Antibody recognition of an integrating conjugative element protein

The target is an integrating conjugative element protein from a Chromatiales bacterium: MLWLWCVPLLAGGAYQGFSAPQITFPVETPGMQAAIGVIDRELAHPPLRSIAILGADDISVQWLKINRGYLKSLGAIGIVVNVESFEQLEILRSYSSIPLIALSGAWAIEHYGVVYPVLIDARAGRLRQ

The starting binder is an antibody Fv: VH: QVQLKESGPGLVAPSQSLSITCTVSGFSEDNLWAHWVRQPPGKGLEWLGMIFATGKTLYNSALKSRLSISKDNSKSQVFLKMNSLQTDDTAMYYCARRDDDLSINDFALAYWGQGTLVTVSA VL: DIVMTQSHKFMSTSVGDRVSITCKASQDIGTYLAWYQQKPGQSPKLLIYSASSRYTGVPDRFTGSGSGTDFTFTISSVQAEDLAVYYCQQTRSSPYTFGGGTKLELK

A model of the two together, with the target as the first chain:
Amino acid sequence: MLWLWCVPLLAGGAYQGFSAPQITFPVETPGMQAAIGVIDRELAHPPLRSIAILGADDISVQWLKINRGYLKSLGAIGIVVNVESFEQLEILRSYSSIPLIALSGAWAIEHYGVVYPVLIDARAGRLRQ
Amino acid sequence: QVQLKESGPGLVAPSQSLSITCTVSGFSEDNLWAHWVRQPPGKGLEWLGMIFATGKTLYNSALKSRLSISKDNSKSQVFLKMNSLQTDDTAMYYCARRDDDLSINDFALAYWGQGTLVTVSA
Amino acid sequence: DIVMTQSHKFMSTSVGDRVSITCKASQDIGTYLAWYQQKPGQSPKLLIYSASSRYTGVPDRFTGSGSGTDFTFTISSVQAEDLAVYYCQQTRSSPYTFGGGTKLELK
Repeated sequence: MLWLWCVPLLAGGAYQGFSAPQITFPVETPGMQAAIGVIDRELAHPPLRSIAILGADDISVQWLKINRGYLKSLGAIGIVVNVESFEQLEILRSYSSIPLIALSGAWAIEHYGVVYPVLIDARAGRLRQ
Repeated sequence: QVQLKESGPGLVAPSQSLSITCTVSGFSEDNLWAHWVRQPPGKGLEWLGMIFATGKTLYNSALKSRLSISKDNSKSQVFLKMNSLQTDDTAMYYCARRDDDLSINDFALAYWGQGTLVTVSA
Repeated sequence: DIVMTQSHKFMSTSVGDRVSITCKASQDIGTYLAWYQQKPGQSPKLLIYSASSRYTGVPDRFTGSGSGTDFTFTISSVQAEDLAVYYCQQTRSSPYTFGGGTKLELK
């Protein structure tokens, strides 16, 4: 497990209550982009907690709306890997049933791919859109 | 259809506080948010601030020390409070919001209330 | 703060003319720009968003163009009901500042 991936997730509410005044915008992840895709595969090592990966785009907004109930039932956290401003993040948060944290997604590329929105579903043991 | 209506005090004395209510109808109950814009008589538009559906606020930096924006989701109301009024705060005060069908990245104000005139005079 | 400048406070025109109103941003705002029309005694009405996209119900004679710092709003054939004040607004970052307005008047 990458230590960078563990630090944000295990830092005692950093992702849940994180209102970090230290976030510098834009938050960018070169190589990751929003797309409508077919992603559904088994995770060899499901994480302890479900994670949604998304951006500040209309595809991610629709995905948050459609999955509102399920994401909340999972107790998931969302990581926004491409967002230009605080204002964009706050609009995105207004559509979300789960906490959203702005953080570069380089940590996710190797194991979870380059397309968002995507759910790392710890309950189901699956990576899916 | 989305509708906004401002309600305010009309006449206010200098150094007093202004309170204006924006009542919003025709939207989802979970998505109450608005911008505040004012216009002095015969002059241009000035953005004052906004409140997001999350409850977070942004203010025009020139007025930030005197402004407070809040809301009551159960009443579909957004509130503007401005302290330490002076005569140059005389203006038409509008609430406005974006159309939710626009891209998340666009904050253009598609819906406006009729405005409420506030006159600051001794 | 991003300053929005409309260099002409007034523009004289005649019904049927083509008129263009300009707006300049003090820094690059991409296409995050809106145009509003305001008639006496009325609230502003959104005409153009994202610099060039016409809002629902807005007639085809109203168009917007530009990106970066220089923007243009055009009425291809002015009608009597188009006599109003026109404002640009940047929607890139708060405070979401307006231009000073351009009043379109009959000659």

The site centres on a target helix running from Phe86 to Tyr95, where hydrophobic Phe86 and Ile91 lie beside acidic Glu87 and Glu90. Target Glu84 sits in the preceding loop, and a second patch spans Ala56 to Val61. Heavy-chain CDR-H2 lies against the helix, CDR-H3 reaches across to the second patch, and the light chain meets Glu84 and Glu87.

Residues are numbered sequentially along each chain, not by an antibody scheme. Every structure and binding effect described here is computed rather than measured.

The first candidate changes light-chain Tyr32 to Lys, and it seems from the prediction to bind more strongly than the starting design. In CDR-L1, the tyrosine forms a hydrogen bond with target Glu84. Lysine makes a salt bridge instead, joining light-chain Arg92 at the same carboxylate, and the complementary charge probably explains the gain. The edit is carried forward.

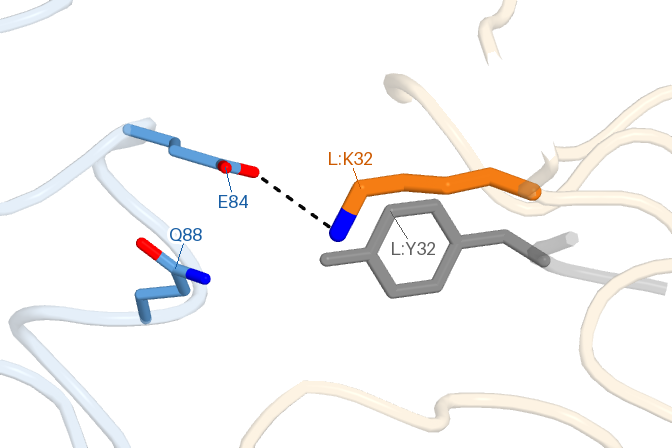
Light-chain Tyr32 to Lys is shown with target Glu84 and Gln88, the old side chain in gray, the new in orange and the target's residues in blue. In every panel, a dashed line is a polar contact in that particular model; some don't hold up in repeat predictions, and the text doesn't count them.

Taken alone, the edit of heavy-chain Thr54 to His may well loosen predicted binding relative to the best design so far. Both side chains rest against target Arg93 and Ser94 from CDR-H2. Threonine, however, hydrogen-bonds to target Glu90, whereas histidine bonds to the backbone of Arg93. Giving up a charged partner for a neutral one appears to be a poor trade, and threonine stays.

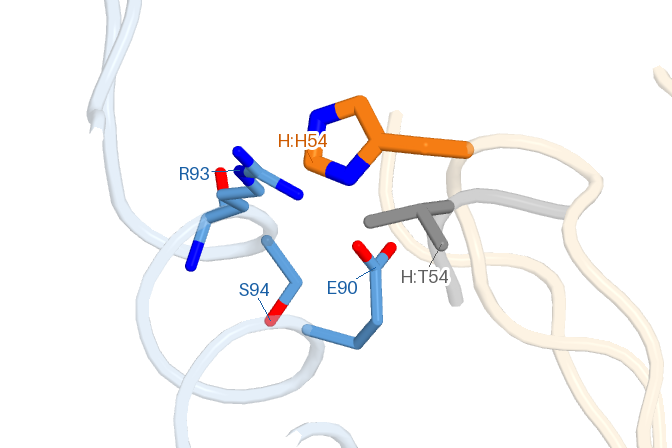
Heavy-chain Thr54 to His is shown with target Glu90, Arg93 and Ser94.

Once heavy-chain Phe52 is changed to Arg, the antibody is predicted to become a far weaker binder. This CDR-H2 ring lies across target Phe86, Glu87 and Glu90. Arginine might seem suited to the glutamates, but it cannot be placed reliably in the model, so its contacts are unknown. Loss of the ring's packing is a plausible cause, and the edit is dropped.

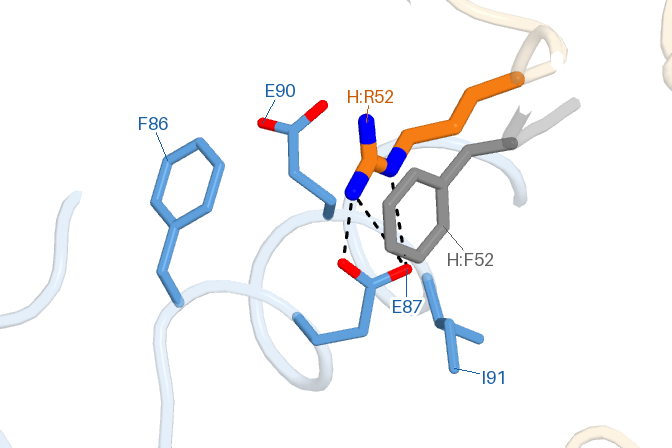
Heavy-chain Phe52 to Arg is shown with target Phe86, Glu87, Glu90 and Ile91.

The next candidate combines heavy-chain Ile104 to Val with heavy-chain Phe107 to Tyr, and its modelled binding seems about as strong as that of the best design so far. In CDR-H3, valine keeps the backbone hydrogen bond to target Asp58 and the packing against Asp57, Val61 and Ile91, but no longer reaches Leu92. Tyrosine retains target Ile91 while losing Glu87 and Gln88, and light-chain Tyr96 also lets go of Glu87. A new hydrogen bond from heavy-chain Asn105 to the backbone of target Ala56 may offset these losses. Neither edit is kept.

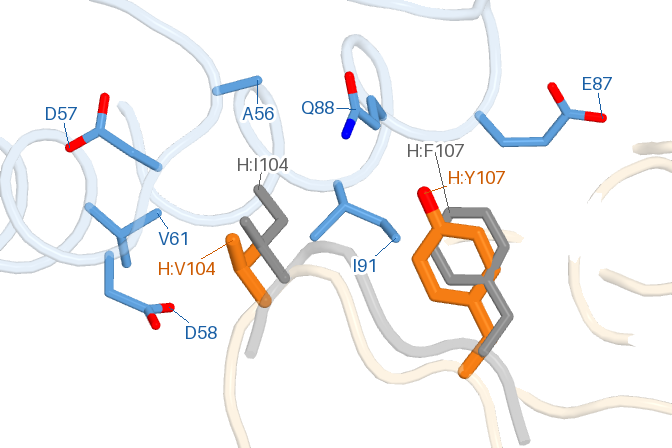
Heavy-chain Ile104 to Val and Phe107 to Tyr are shown with target Asp57, Asp58, Val61, Glu87, Gln88 and Ile91.

Taken together, heavy-chain Phe52 to Leu and heavy-chain Arg98 to Thr are expected to make binding far less tight. Leucine touches target Glu90 and Ile91 but leaves Phe86 and Glu87, while threonine in CDR-H3 loses arginine's glancing contact with target Ile91 and Tyr95. Nearby, heavy-chain Leu58 parts from target Phe86, and target Glu87 loses its packing with heavy-chain Phe107 and its hydrogen bond with light-chain Tyr96. The hold on the start of the helix apparently loosens, though neither edit can be blamed separately. Both are discarded.

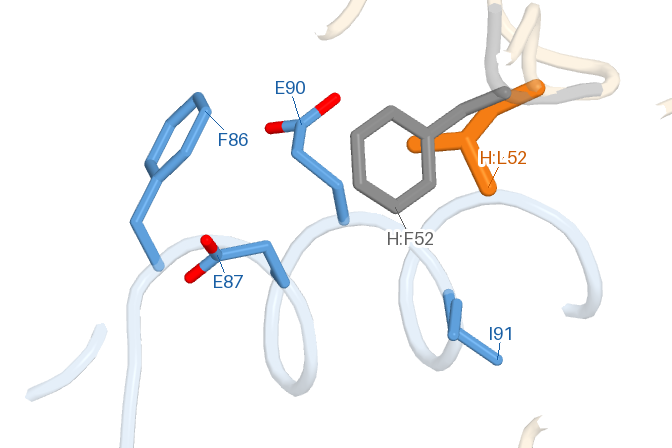
Heavy-chain Phe52 to Leu is shown with target Phe86, Glu87, Glu90 and Ile91.

With heavy-chain Leu58 changed to Tyr, predicted binding seems far weaker than for the best design so far. The CDR-H2 leucine fits against both target Phe86 and Glu87, and tyrosine keeps only Phe86. The longer, rigid ring may suit this space poorly, although the lost contact hardly explains so large a drop. Leucine remains.

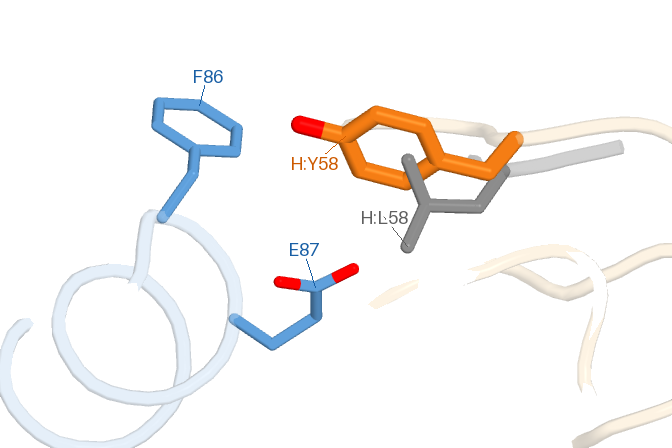
Heavy-chain Leu58 to Tyr is shown with target Phe86 and Glu87.

On its own, light-chain Lys32 to Arg may well leave computed affinity about where it is. Either residue forms the salt bridge with target Glu84, which suggests that positive charge matters more here than the shape of the group carrying it. Lysine is retained.

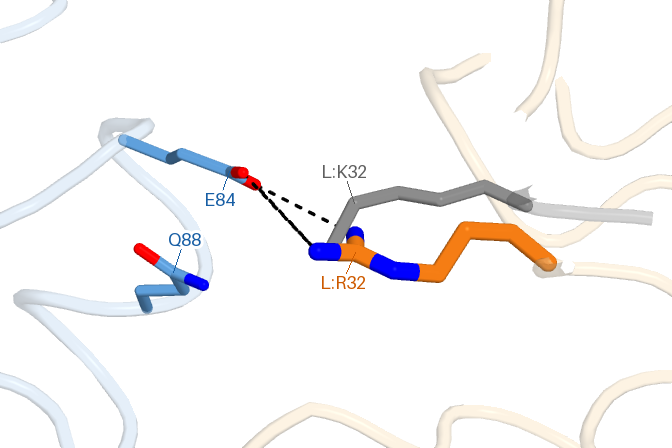
Light-chain Lys32 to Arg is shown with target Glu84 and Gln88.

Once heavy-chain Ser103 to Lys and light-chain Ser93 to His are introduced, the antibody becomes a weaker binder in the prediction. The CDR-H3 serine hydrogen-bonds to target Asp58, whereas lysine merely leans on that residue, forming no salt bridge despite its charge. In CDR-L3, histidine loses a faint contact with target Glu87. The missing hydrogen bond is a possible cause, but the pair does not isolate it, and both edits are set aside.

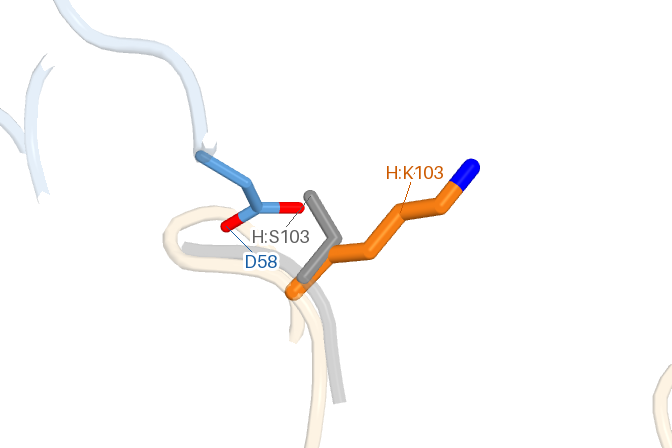
Heavy-chain Ser103 to Lys is shown with target Asp58.

The candidate with heavy-chain Lys56 to Asn seems, as modelled, to bind about as strongly as the best design so far. Asparagine preserves this CDR-H2 position's packing against target Phe86 and Glu90 and adds a hydrogen bond to Glu90. Among other adjustments, heavy-chain Arg98 gains a hydrogen bond to target Tyr95, and heavy-chain Thr54 moves its packing from target Ser94 to Glu90. The added bonds bring no clear benefit, perhaps because they replace bonds to water. The edit is not adopted.

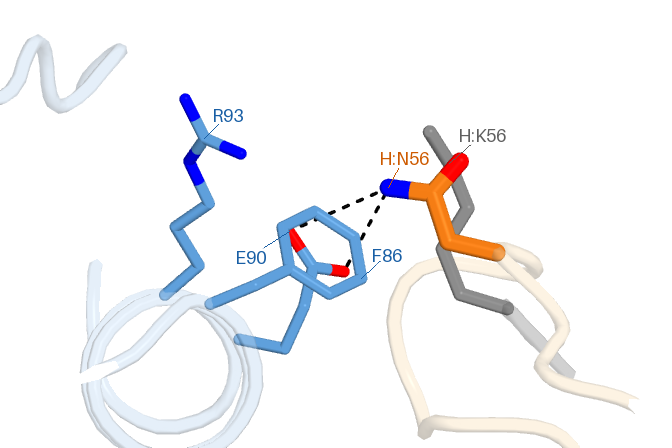
Heavy-chain Lys56 to Asn is shown with target Phe86, Glu90 and Arg93.

As a pair, heavy-chain Ser103 to Leu and heavy-chain Ile104 to Leu may well lower predicted affinity. Both positions lose their hydrogen bonds to target Asp58, and the first has no lasting contact left. The second keeps target Val61 and Ile91 but exchanges Asp57 and Leu92 for Ala56 and Gln88, while heavy-chain Asn105 loses its hydrogen bond to Gln88. Added hydrophobic surface apparently cannot replace the loop's polar anchors, so the pair is dropped.

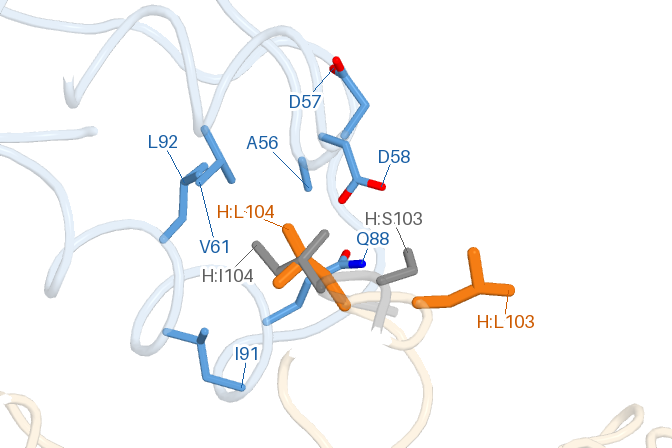
Heavy-chain Ser103 to Leu and Ile104 to Leu are shown with target Ala56, Asp57, Asp58, Val61, Gln88, Ile91 and Leu92.

Once light-chain Ser94 is changed to Lys, the antibody is predicted to bind neither more tightly nor more weakly. This CDR-L3 serine hydrogen-bonds to target Glu87 through both backbone and side chain, while lysine only grazes it. General charge attraction, or a new hydrogen bond between heavy-chain Arg98 and target Tyr95, may compensate. Serine stays.

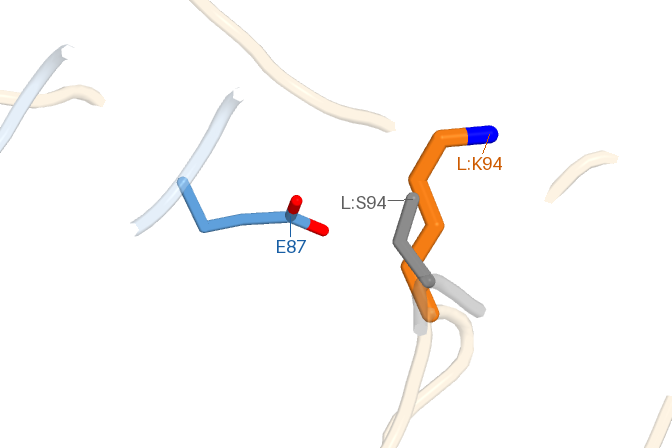
Light-chain Ser94 to Lys is shown with target Glu87.

The heavy-chain Phe52 to Trp candidate seems, by computation, to bind less strongly than the best design so far. Tryptophan covers target Phe86, Glu87 and Glu90 and adds Ile91, but the antibody shifts on the site. New contacts appear, including a salt bridge from heavy-chain Asp30 to target Arg68, while heavy-chain Leu58 leaves target Phe86 and Glu87 and heavy-chain Thr54 leaves target Ser94. The larger ring probably gains its contacts at its neighbours' expense, and phenylalanine is kept.

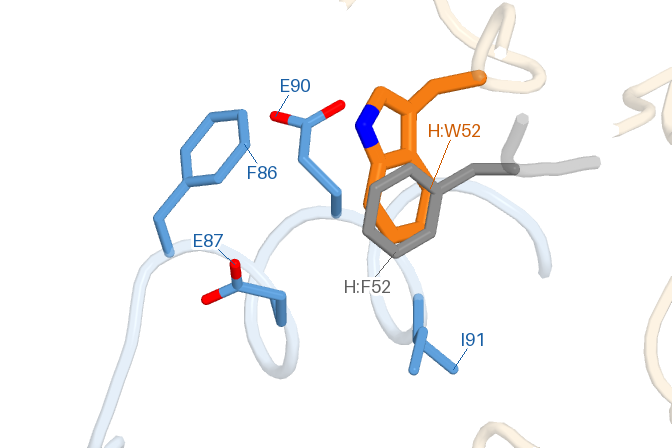
Heavy-chain Phe52 to Trp is shown with target Phe86, Glu87, Glu90 and Ile91.

Taken alone, heavy-chain Ser103 to Trp is expected to give far looser binding. The edit removes the hydroxyl that bonds to target Asp58, and the position of the tryptophan is too uncertain to interpret. Together with the lysine and leucine candidates, this suggests that the position favors a small hydrogen-bonding residue. The edit is discarded.

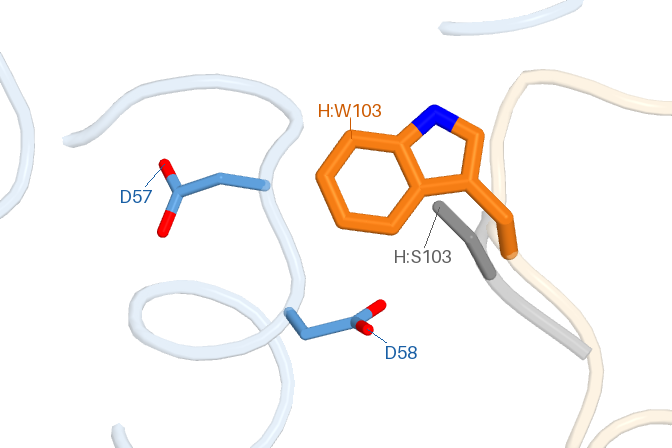
Heavy-chain Ser103 to Trp is shown with target Asp57 and Asp58.

Once heavy-chain Ile104 to Tyr is introduced, predicted binding weakens. Tyrosine keeps the backbone bond to target Asp58 and the packing with Val61 and Ile91, and it reaches target Tyr95 and hydrogen-bonds to Lys65. It gives up target Asp57 and Leu92, however, and light-chain Tyr96 loses its packing against target Glu87. Since the valine candidate holds level and the leucine candidate does not, a compact, beta-branched side chain may fit best. Isoleucine remains.

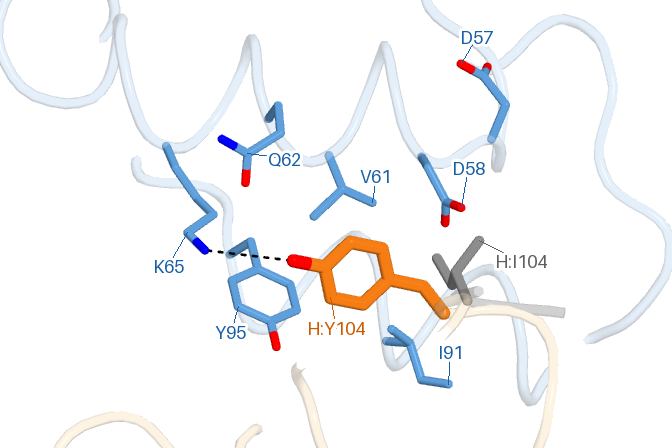
Heavy-chain Ile104 to Tyr is shown with target Asp57, Asp58, Val61, Lys65, Ile91 and Tyr95.

A candidate joining heavy-chain Trp33 to Met with heavy-chain Lys56 to Ser seems, in the prediction, to bind more strongly than the best design so far. The CDR-H1 tryptophan touches target Ile91 in the starting design but has no persistent contact by this stage, and methionine has none either. Serine keeps the packing against target Phe86 and Glu90 and adds a hydrogen bond to Glu90. Asparagine makes such a bond without benefit, so the contacts do not fully explain the gain, and neither edit can take sole credit. Both are carried forward.

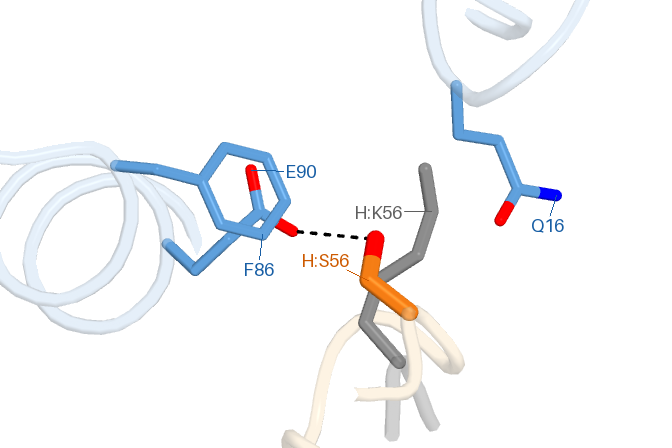
Heavy-chain Lys56 to Ser is shown with target Gln16, Phe86 and Glu90.

As a single edit to that design, heavy-chain Asn31 to Leu may well tighten predicted binding. The CDR-H1 asparagine only brushes target Ser94, whereas leucine settles against both Ser94 and Tyr95. Heavy-chain Arg98 also comes to rest on target Ile91. A nonpolar side chain against the tyrosine probably extends the buried surface at this end of the helix. The edit is kept.

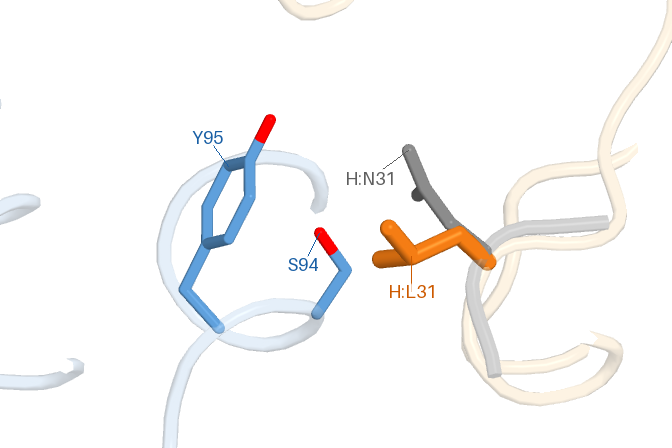
Heavy-chain Asn31 to Leu is shown with target Ser94 and Tyr95.

The best design overall carries light-chain Tyr32 to Lys with heavy-chain Asn31 to Leu, Trp33 to Met and Lys56 to Ser. It is predicted to bind far better than the starting design, and its interface is modelled with confidence.

Its sequence is: VH: QVQLKESGPGLVAPSQSLSITCTVSGFSEDLLMAHWVRQPPGKGLEWLGMIFATGSTLYNSALKSRLSISKDNSKSQVFLKMNSLQTDDTAMYYCARRDDDLSINDFALAYWGQGTLVTVSA VL: DIVMTQSHKFMSTSVGDRVSITCKASQDIGTKLAWYQQKPGQSPKLLIYSASSRYTGVPDRFTGSGSGTDFTFTISSVQAEDLAVYYCQQTRSSPYTFGGGTKLELK

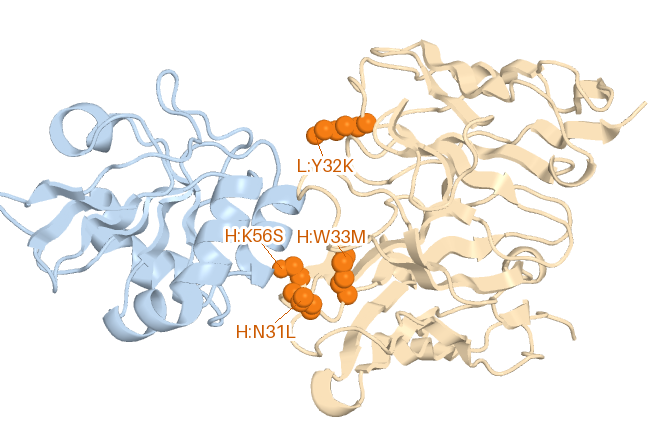
The final complex is shown with the target in pale blue, the binder in pale orange and the side chains that differ from the start as orange spheres.

Against this target, the predictions favor closely fitted nonpolar side chains along the helix. Heavy-chain Phe52, Leu58 and Phe107 cover the surface around target Phe86, Glu87 and Ile91, heavy-chain Ile104 spans target Val61 and Ile91, and heavy-chain Leu31 extends the cover to target Tyr95. For the target's acidic residues, they favor a positive charge at light-chain position 32 facing Glu84, and small hydroxyl side chains at heavy-chain position 54 for Glu90 and position 103 for Asp58. Heavy-chain Ser56 is supported only in company with heavy-chain Met33. The predictions argue against replacing heavy-chain Phe52 and against adding bulk at heavy-chain positions 54, 58, 103 or 104, even where a larger residue finds new contacts. Nor do they reward positive charge beside every carboxylate: of the places tried, it improves predicted binding only opposite target Glu84.